Reading mutations in a minibinder for an aromatic ring-cleaving dioxygenase

The target is an aromatic ring-cleaving dioxygenase from Alphaproteobacteria, possibly a single domain of the full protein. The site is mostly loops, including a long stretch near the target's C-terminus, with a few strand and helix residues among them.

Target sequence: MTDRTPAPRPLSEIASYHAHVYFDGAEPRERAAHLREQIAARFPVRLGQWHERAVGPHVAPMYQVAFDHDVFARLVPWLMLNHAGLSILIHPGTTSPRRDHLHDGMWIGRPRALLADRLPEHTDTPDQRGEVNTQPEATAVI

Starting binder, 74 residues: MTYEELRRKFQRLDFSKMSEEEMEELYEEIKKDFPDEEGFQKLSKEEFIKIIKNHDKNETLWIMQDYLPDVFIQ

Computed backbone of the complex, before any changes:
């Protein structure tokens, strides 16, 4: 059996990034809401909806922030300084979502468990940020 | 059908090649299999078809996070 060291994966595999901001309890919820407003005012991101319960692989209430490479170097350090004690998962968006969350992510604040088996191992297309949207509830389709 | 199976199905489908009948069948399958998905249960068949017809796949998946969060939120 031959297993040579694989070549580095190119950055072009990353179509976008997500930050997930978790909040659990009334005081973290207020801090998360304030943080969401500050992110919306400062960065060209796509905000996901506000989730008052655990959804998908996530084990606490949270919202997501999708962003591109050109935002990464500004947003991520800003979150390091301004996460207000909240846990934040940051991961790439590739065609391997389970790996993206479980192995290729990073945490600001306390890491949280992920139910990564709820994510597919492979998708045909990676998750893309799409159009900037900092007011997702105002633009939601019903 | 499971959440993972539905997400995989959406990732693999070519919505541009689906007939309206196929879209209706998908809607009814989801409606039946995911009764606890409160957002989707409030979504009409006509709205579902409109979402698929009016958006590309990436945007459809983003929109579906609002209706099937346990399926589509990554």
């Amino acid at each position: 059996m031959t297993d040579r060291t694989p070549a580095p994966r190119p950055l072009s595999e990353i179509a976008s990034y997500h930050a997930h901001v978790y909040f659990d309890g009334a005081e973290p919820r207020e801090r998360a809401a304030h943080l969401r407003e500050q992110i919306a005012a400062r960065f060209p991101v796509r905000l996901g909806q506000w989730h008052e319960r655990a959804v998908g692989p996530h084990v606490a209430p949270m919202y997501q922030v999708a962003f591109d490479h050109d935002v990464f170097a500004r947003l991520v350090p800003w979150l390091m300084l301004n996460h207000a004690g909240l846990s934040i998962l940051i991961h790439p968006g590739t065609t391997s979502p389970r790996r993206d969350h479980l192995h290729d992510g990073m945490w600001i604040g306390r890491p949280r468990a992920l139910l990564a088996d709820r994510l597919p191992e492979h998708t045909d297309t990676p998750d893309q940020r799409g159009e900037v949207n900092t007011q997702p509830e105002a633009t939601a389709v019903i | 059908m499971t959440y993972e199976e539905l997400r995989r199905k959406f990732q693999r489908l070519d919505f541009s090649k689906m007939s309206e009948e196929e879209m209706e069948e998908l809607y009814e399958e989801i409606k039946k299999d995911f009764p606890d998905e409160e957002g989707f249960q409030k979504l009409s068949k006509e709205e579902f078809i409109k979402i698929i017809k009016n958006h590309d796949k990436n945007e459809t998946l983003w929109i579906m996070q609002d209706y099937l969060p346990d399926v589509f939120i990554q």

All structures and binding effects described here come from model predictions, and experiments might show something different.

The starting binder meets the target mainly through its fifth helix and the tail that follows. From that helix, Trp62 lies against the target's Arg46, Gln64 and Ala66, while the first and fourth helices add further contacts. Each round mutates the best design so far, called the parent, and is judged against it.

1. What happens with E59T, in the binder's fifth helix? Computed binding goes down sharply, and the parent stays. Binder Glu59 forms a salt bridge with target Arg46, whereas the threonine variant cannot be placed reliably on the target. Threonine is short and uncharged, so the loss of that charge pairing is a likely cause.

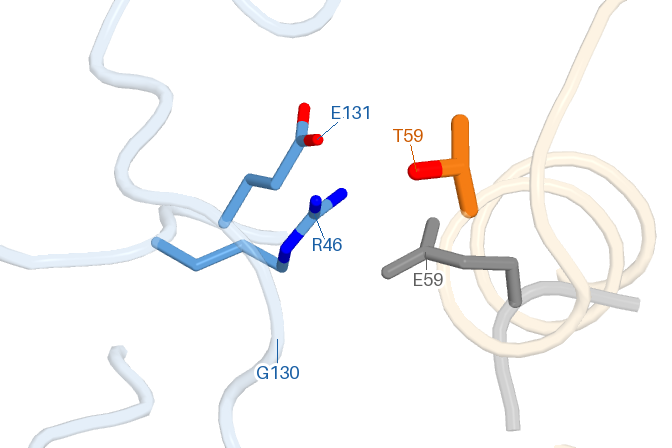
E59T with target Arg46, Gly130 and Glu131, showing the old side chain in gray, the new one in orange and target residues in blue. The close-ups each come from a single predicted structure, whose polar contacts are dashed; the description keeps to bonds found in a majority of the models.

2. How does Y3D, in the first helix, affect the design? It is predicted to be harmless but brings no gain, and is not kept. Neither tyrosine nor aspartate makes a lasting target contact here. Elsewhere, binder Arg12 gains a salt bridge to target Asp124 and binder Asn58 loses its hold on target Gln128, among other shifts that may roughly cancel.

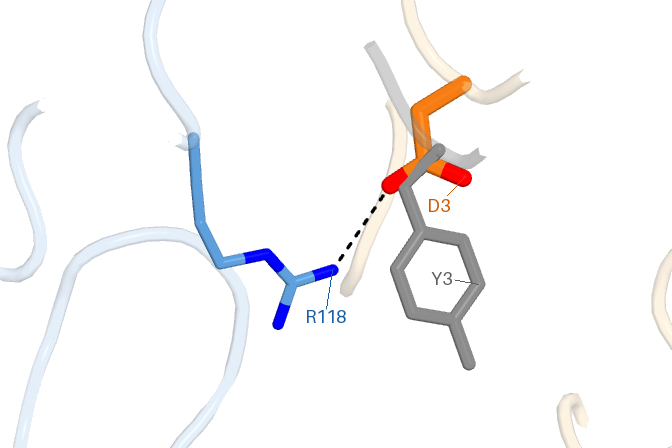
Y3D shown with target Arg118.

3. What comes of Q11F/Y67V, in the first and fifth helices? The pair underperforms badly in silico and is dropped. In the parent, binder Gln11 rests against target Thr123, while binder Tyr67 touches target Ile142 and hydrogen-bonds to the backbone of Val141. The variant has no dependable bound structure. Phenylalanine may suit the polar loop poorly, or valine may be too short, but this round cannot separate their effects.

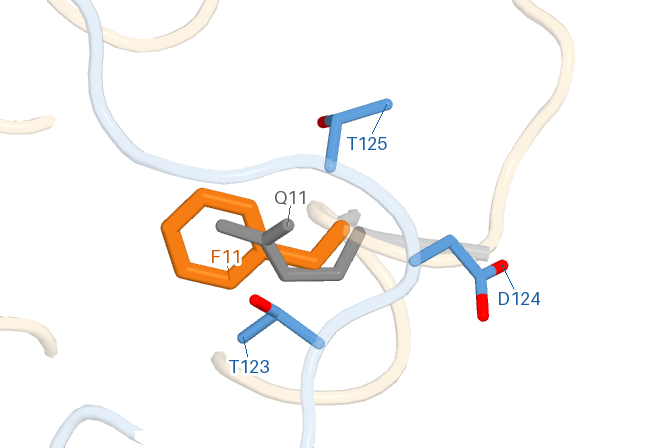
Q11F overlaid on the parent's pose, with target Thr123, Asp124 and Thr125.

4. What does Q74I do at the binder's C-terminus? Computed binding is essentially unchanged, so the parent stands. Binder Gln74 hydrogen-bonds through its backbone to target His58 and His101, and lies against Pro97 and Leu119. Isoleucine keeps the His58 bond and the Pro97 contact, and leans on His101 instead of bonding to it. Other contacts shift too, but the glutamine amide appears dispensable.

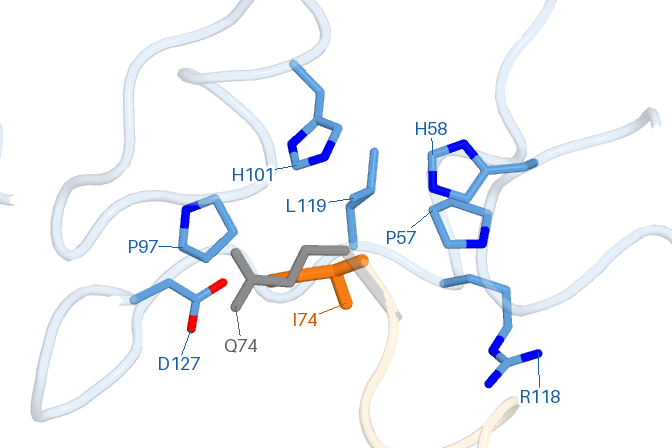
Q74I among target His58, Pro97, His101 and Leu119.

5. How does E47F fare in the fourth helix? The variant is a far poorer predicted binder and is set aside. Binder Glu47 touches target Ile142, and with phenylalanine the complex is no longer predicted with confidence. An aromatic ring might seem a natural partner for isoleucine, so the contacts do not explain this result.

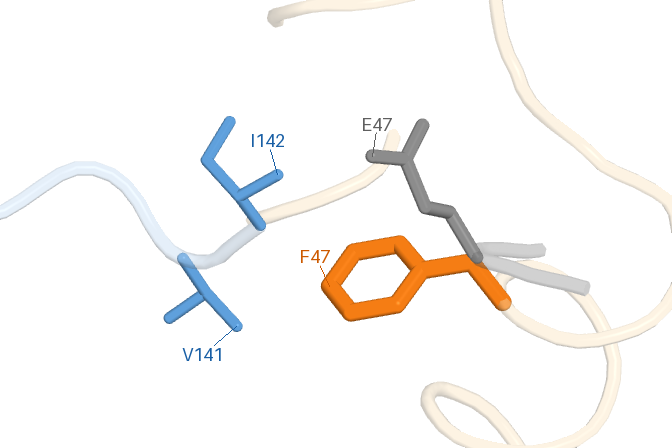
E47F beside target Val141 and Ile142.

6. What if E59L/I73A changes the fifth helix and the tail together? This is predicted to be very harmful, and neither mutation is kept. The parent's Glu59 pairs with target Arg46, and its Ile73 nestles against target His51 and Val55. The variant finds no convincing placement. Leucine removes a charge and alanine removes nonpolar surface, and either could account for the loss.

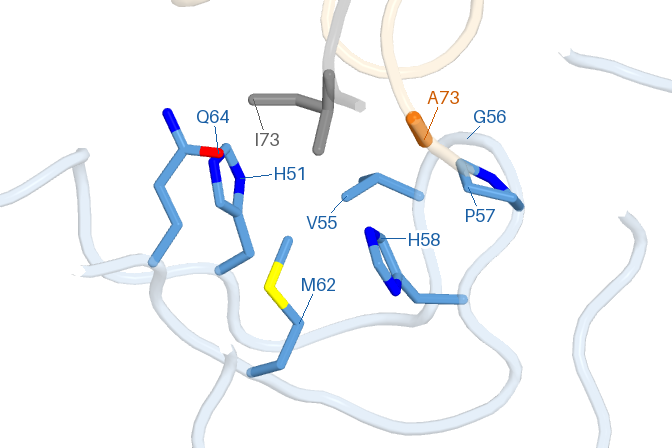
I73A overlaid on the parent's pose, with target His51, Val55, His58 and Met62.

7. Where does D66S/I73Q, also in the fifth helix and tail, take the design? Computed binding falls steeply, leaving the parent in place. Binder Asp66 normally lies against target Gln49, and serine shortens its reach. Glutamine puts a polar amide where binder Ile73 meets target Val55. With both changed and the bound arrangement uncertain, neither mutation can take the blame alone.

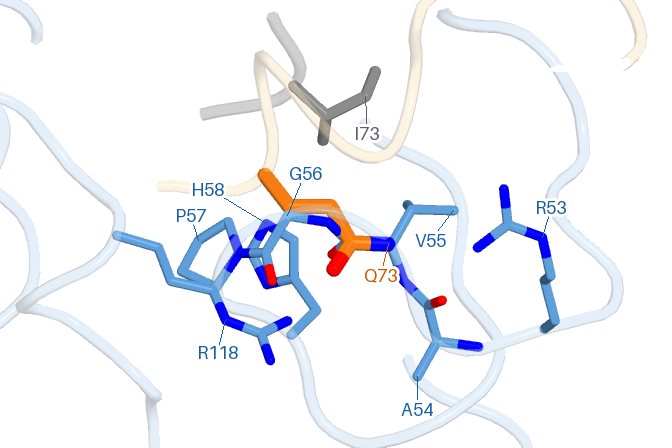
I73Q overlaid on the parent's pose, with target Arg53, Val55, Pro57 and His58.

8. What is the effect of E59Y? It underperforms the parent by a wide margin in silico and is discarded. Tyrosine is long and can hydrogen-bond, yet it gives no trustworthy complex. Like threonine and leucine, it lacks the negative charge that binder Glu59 offers target Arg46, which suggests that charge matters more here than size.

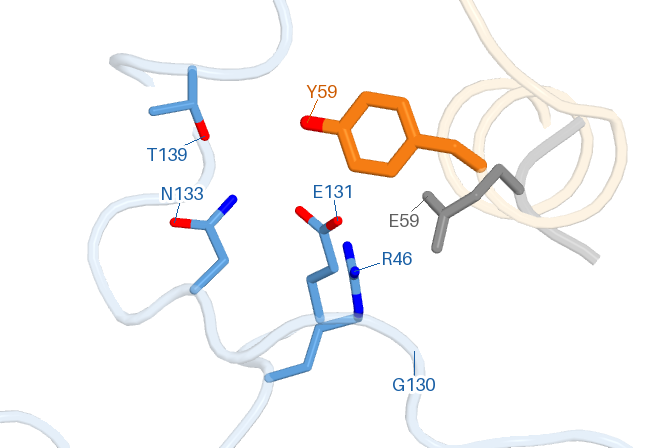
E59Y with target Arg46, Glu131, Asn133 and Thr139.

9. How does the tail respond to I73E? The mutation is predicted to be strongly harmful, so isoleucine stays. The parent's contacts with target His51 and Val55 give way to an unresolved binding mode. Taking a carboxylate out of water to set it against valine is costly, so this single mutation supports the idea that binder position 73 needs a hydrophobic side chain.

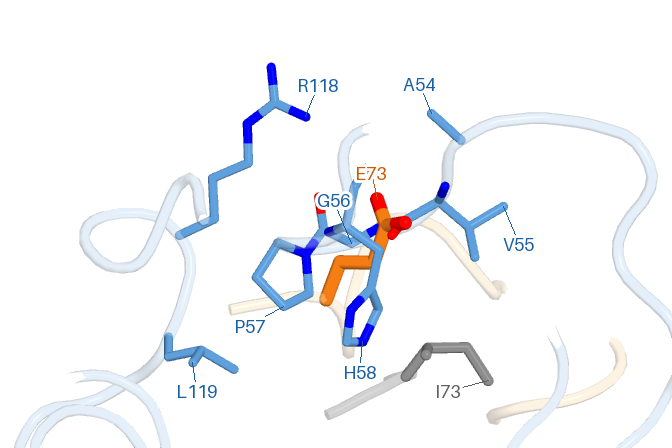
I73E overlaid on the parent's pose, with target Val55, Pro57, His58 and Arg118.

10. What follows from D70L/Q74T, both in the tail? The result is a much poorer predicted binder and is not carried forward. Binder Asp70 makes a salt bridge with target Arg53 and a hydrogen bond to the backbone of Gly56, and a leucine side chain can make neither. That is a plausible reason the variant cannot be positioned reliably, although threonine at position 74 may contribute.

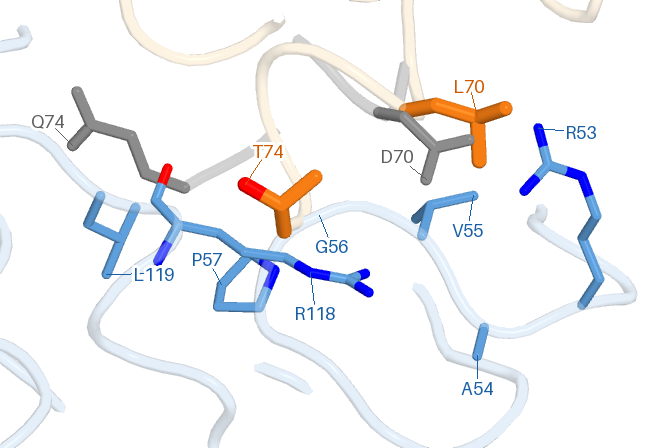
D70L/Q74T overlaid on the parent's pose, with target Arg53, Gly56, Arg118 and Leu119.

11. What happens with Q11D/L61F, in the first and fifth helices? Computed binding goes up, and this variant becomes the parent. Binder Asp11 keeps the contact with target Thr123 and also reaches Asp124, hydrogen-bonding to its backbone despite the nearness of their negative charges. Binder position 61 has no persistent target contact before or after, and binder Arg7 leaves target Pro120. The new hydrogen bond may help, as may phenylalanine's bulk within the binder, but the gain belongs to the pair.

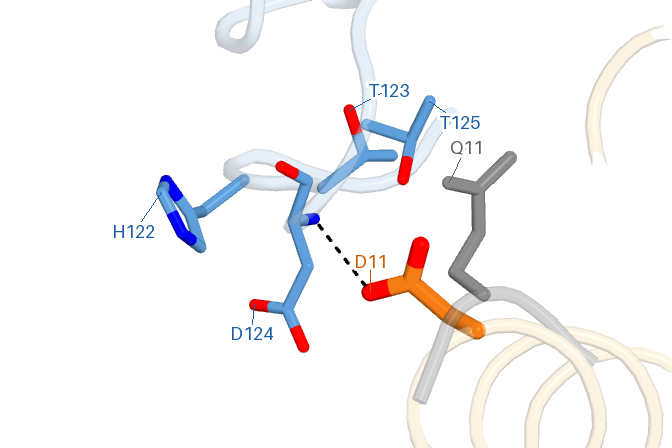
Q11D beside target His122, Thr123, Asp124 and Thr125.

12. How does this parent take E47D/I73E, in the fourth helix and tail? The variant underperforms severely in silico and is dropped. It shortens the binder side chain that touches target Ile142 and puts a charge on the one that meets His51 and Val55, and no credible complex emerges. I73E was damaging alone in round 9 and could explain the whole loss, leaving the effect of E47D unknown.

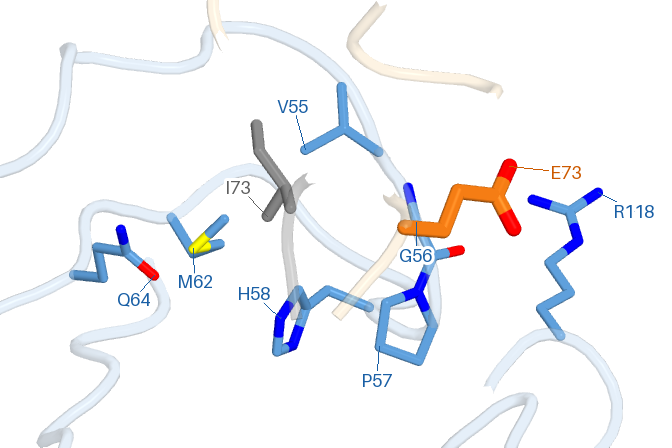
I73E overlaid on the parent's pose, with target Val55, His58, Met62 and Gln64.

13. What does I73V do in the tail? Computed binding holds about level, and the parent keeps isoleucine. Valine, one carbon smaller, still meets target Val55 but no longer reaches His51. Set beside the variants carrying alanine, glutamine or glutamate, this suggests that a branched hydrophobic group against Val55 matters more than the His51 contact.

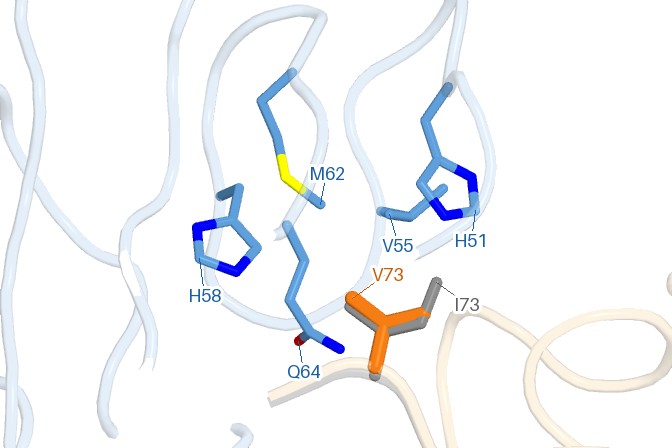
I73V with target His51, Val55, His58, Met62 and Gln64.

14. How does Y67M fare in the fifth helix? It is predicted to be harmless, with no advantage, and is not adopted. In this parent, binder Tyr67 only grazes target Val141. Methionine makes no consistent target contact, and binder Trp62 loses touch with target Gln64. Tyrosine therefore seems replaceable here, though valine, tried in round 3 and less suited to helices, may behave differently.

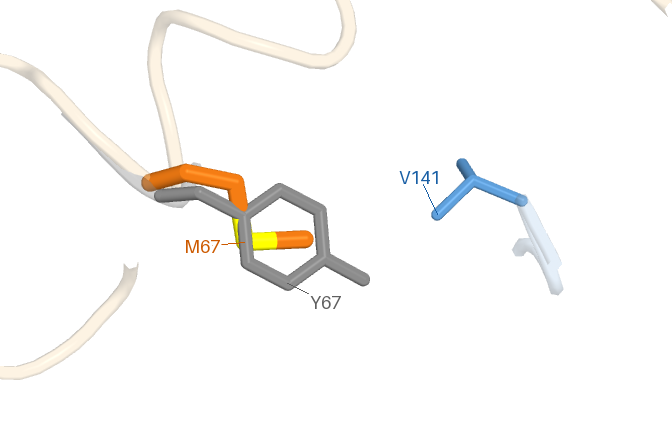
Y67M near target Val141.

15. What comes of Q74L at the end of the tail? The variant is a better predicted binder and takes over as the parent. Binder Leu74 retains the backbone hydrogen bonds to target His58 and His101 and the contacts with Pro97 and Leu119, adding a backbone bond to His20 and a contact with Pro120. Binder Asp11 also gains a hydrogen bond to target Thr123, and binder Asp70 a salt bridge to target Arg118. Since isoleucine brought no gain on the earlier parent, leucine's shape probably counts as well as its hydrophobicity.

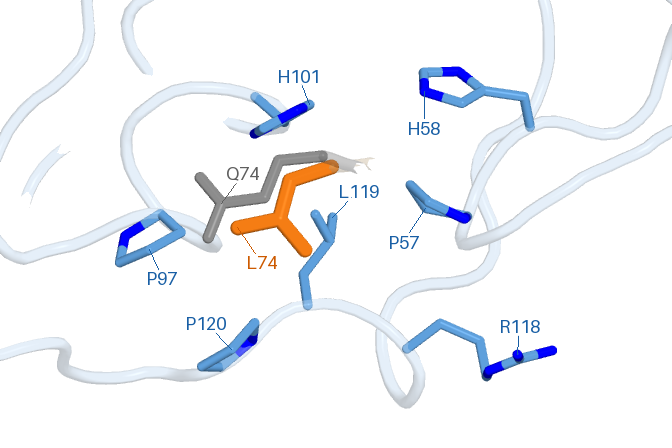
Q74L among target His58, Pro97, His101, Leu119 and Pro120.

16. What is the effect of T60I, in the fifth helix? It outperforms the parent in silico and is kept. Neither threonine nor isoleucine maintains contact with the target, so the interface offers no direct explanation. Isoleucine might steady the helix or the binder's core, but that is conjecture.

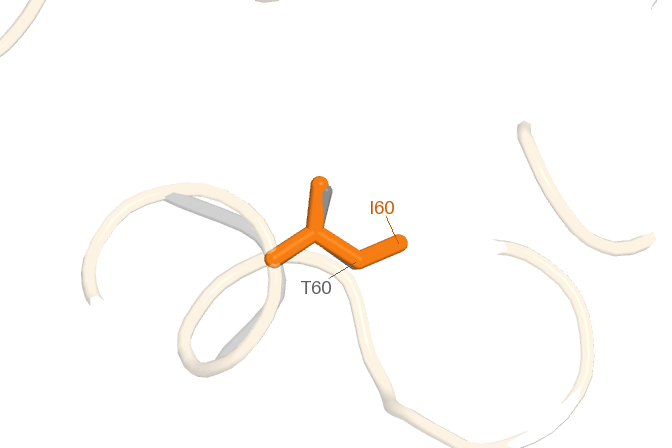
T60I, with no target residue close enough to be drawn.

The best design overall carries Q11D/T60I/L61F/Q74L. It is a far better predicted binder than the starting design, and its interface is modelled with confidence.

Final binder: MTYEELRRKFDRLDFSKMSEEEMEELYEEIKKDFPDEEGFQKLSKEEFIKIIKNHDKNEIFWIMQDYLPDVFIL

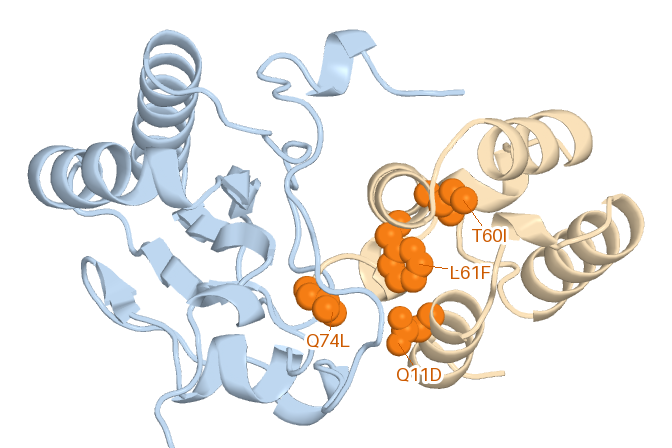
The final complex, with the target in pale blue, the binder in pale orange and side chains that differ from the start as orange spheres.

The predictions favor a binder that offers acidic side chains to the target's arginines and aliphatic ones to its nonpolar loop residues. The clearest cases are binder Glu59 opposite target Arg46, and isoleucine or valine at binder position 73 against target Val55. Binder Asp70 opposite target Arg53 fits the pattern, though it is changed only in a pair. Leucine is favored at binder position 74, beside target Pro97, Leu119 and Pro120, with its backbone bonding to His20 and His58 in the final model. Binder Trp62, Gln65 and Pro69 also line the interface, but no round tests them.

The predictions also favor binder Ile60, and Asp11 together with Phe61, both of which touch target Thr125 in the final model. Binder position 3 tolerates aspartate, and position 67 methionine. The changes to avoid are removing the charge at position 59, making position 73 charged and placing phenylalanine at position 47. On the weaker evidence of paired mutations, a small or polar residue at position 73 and a nonpolar one at position 70 are disfavored too.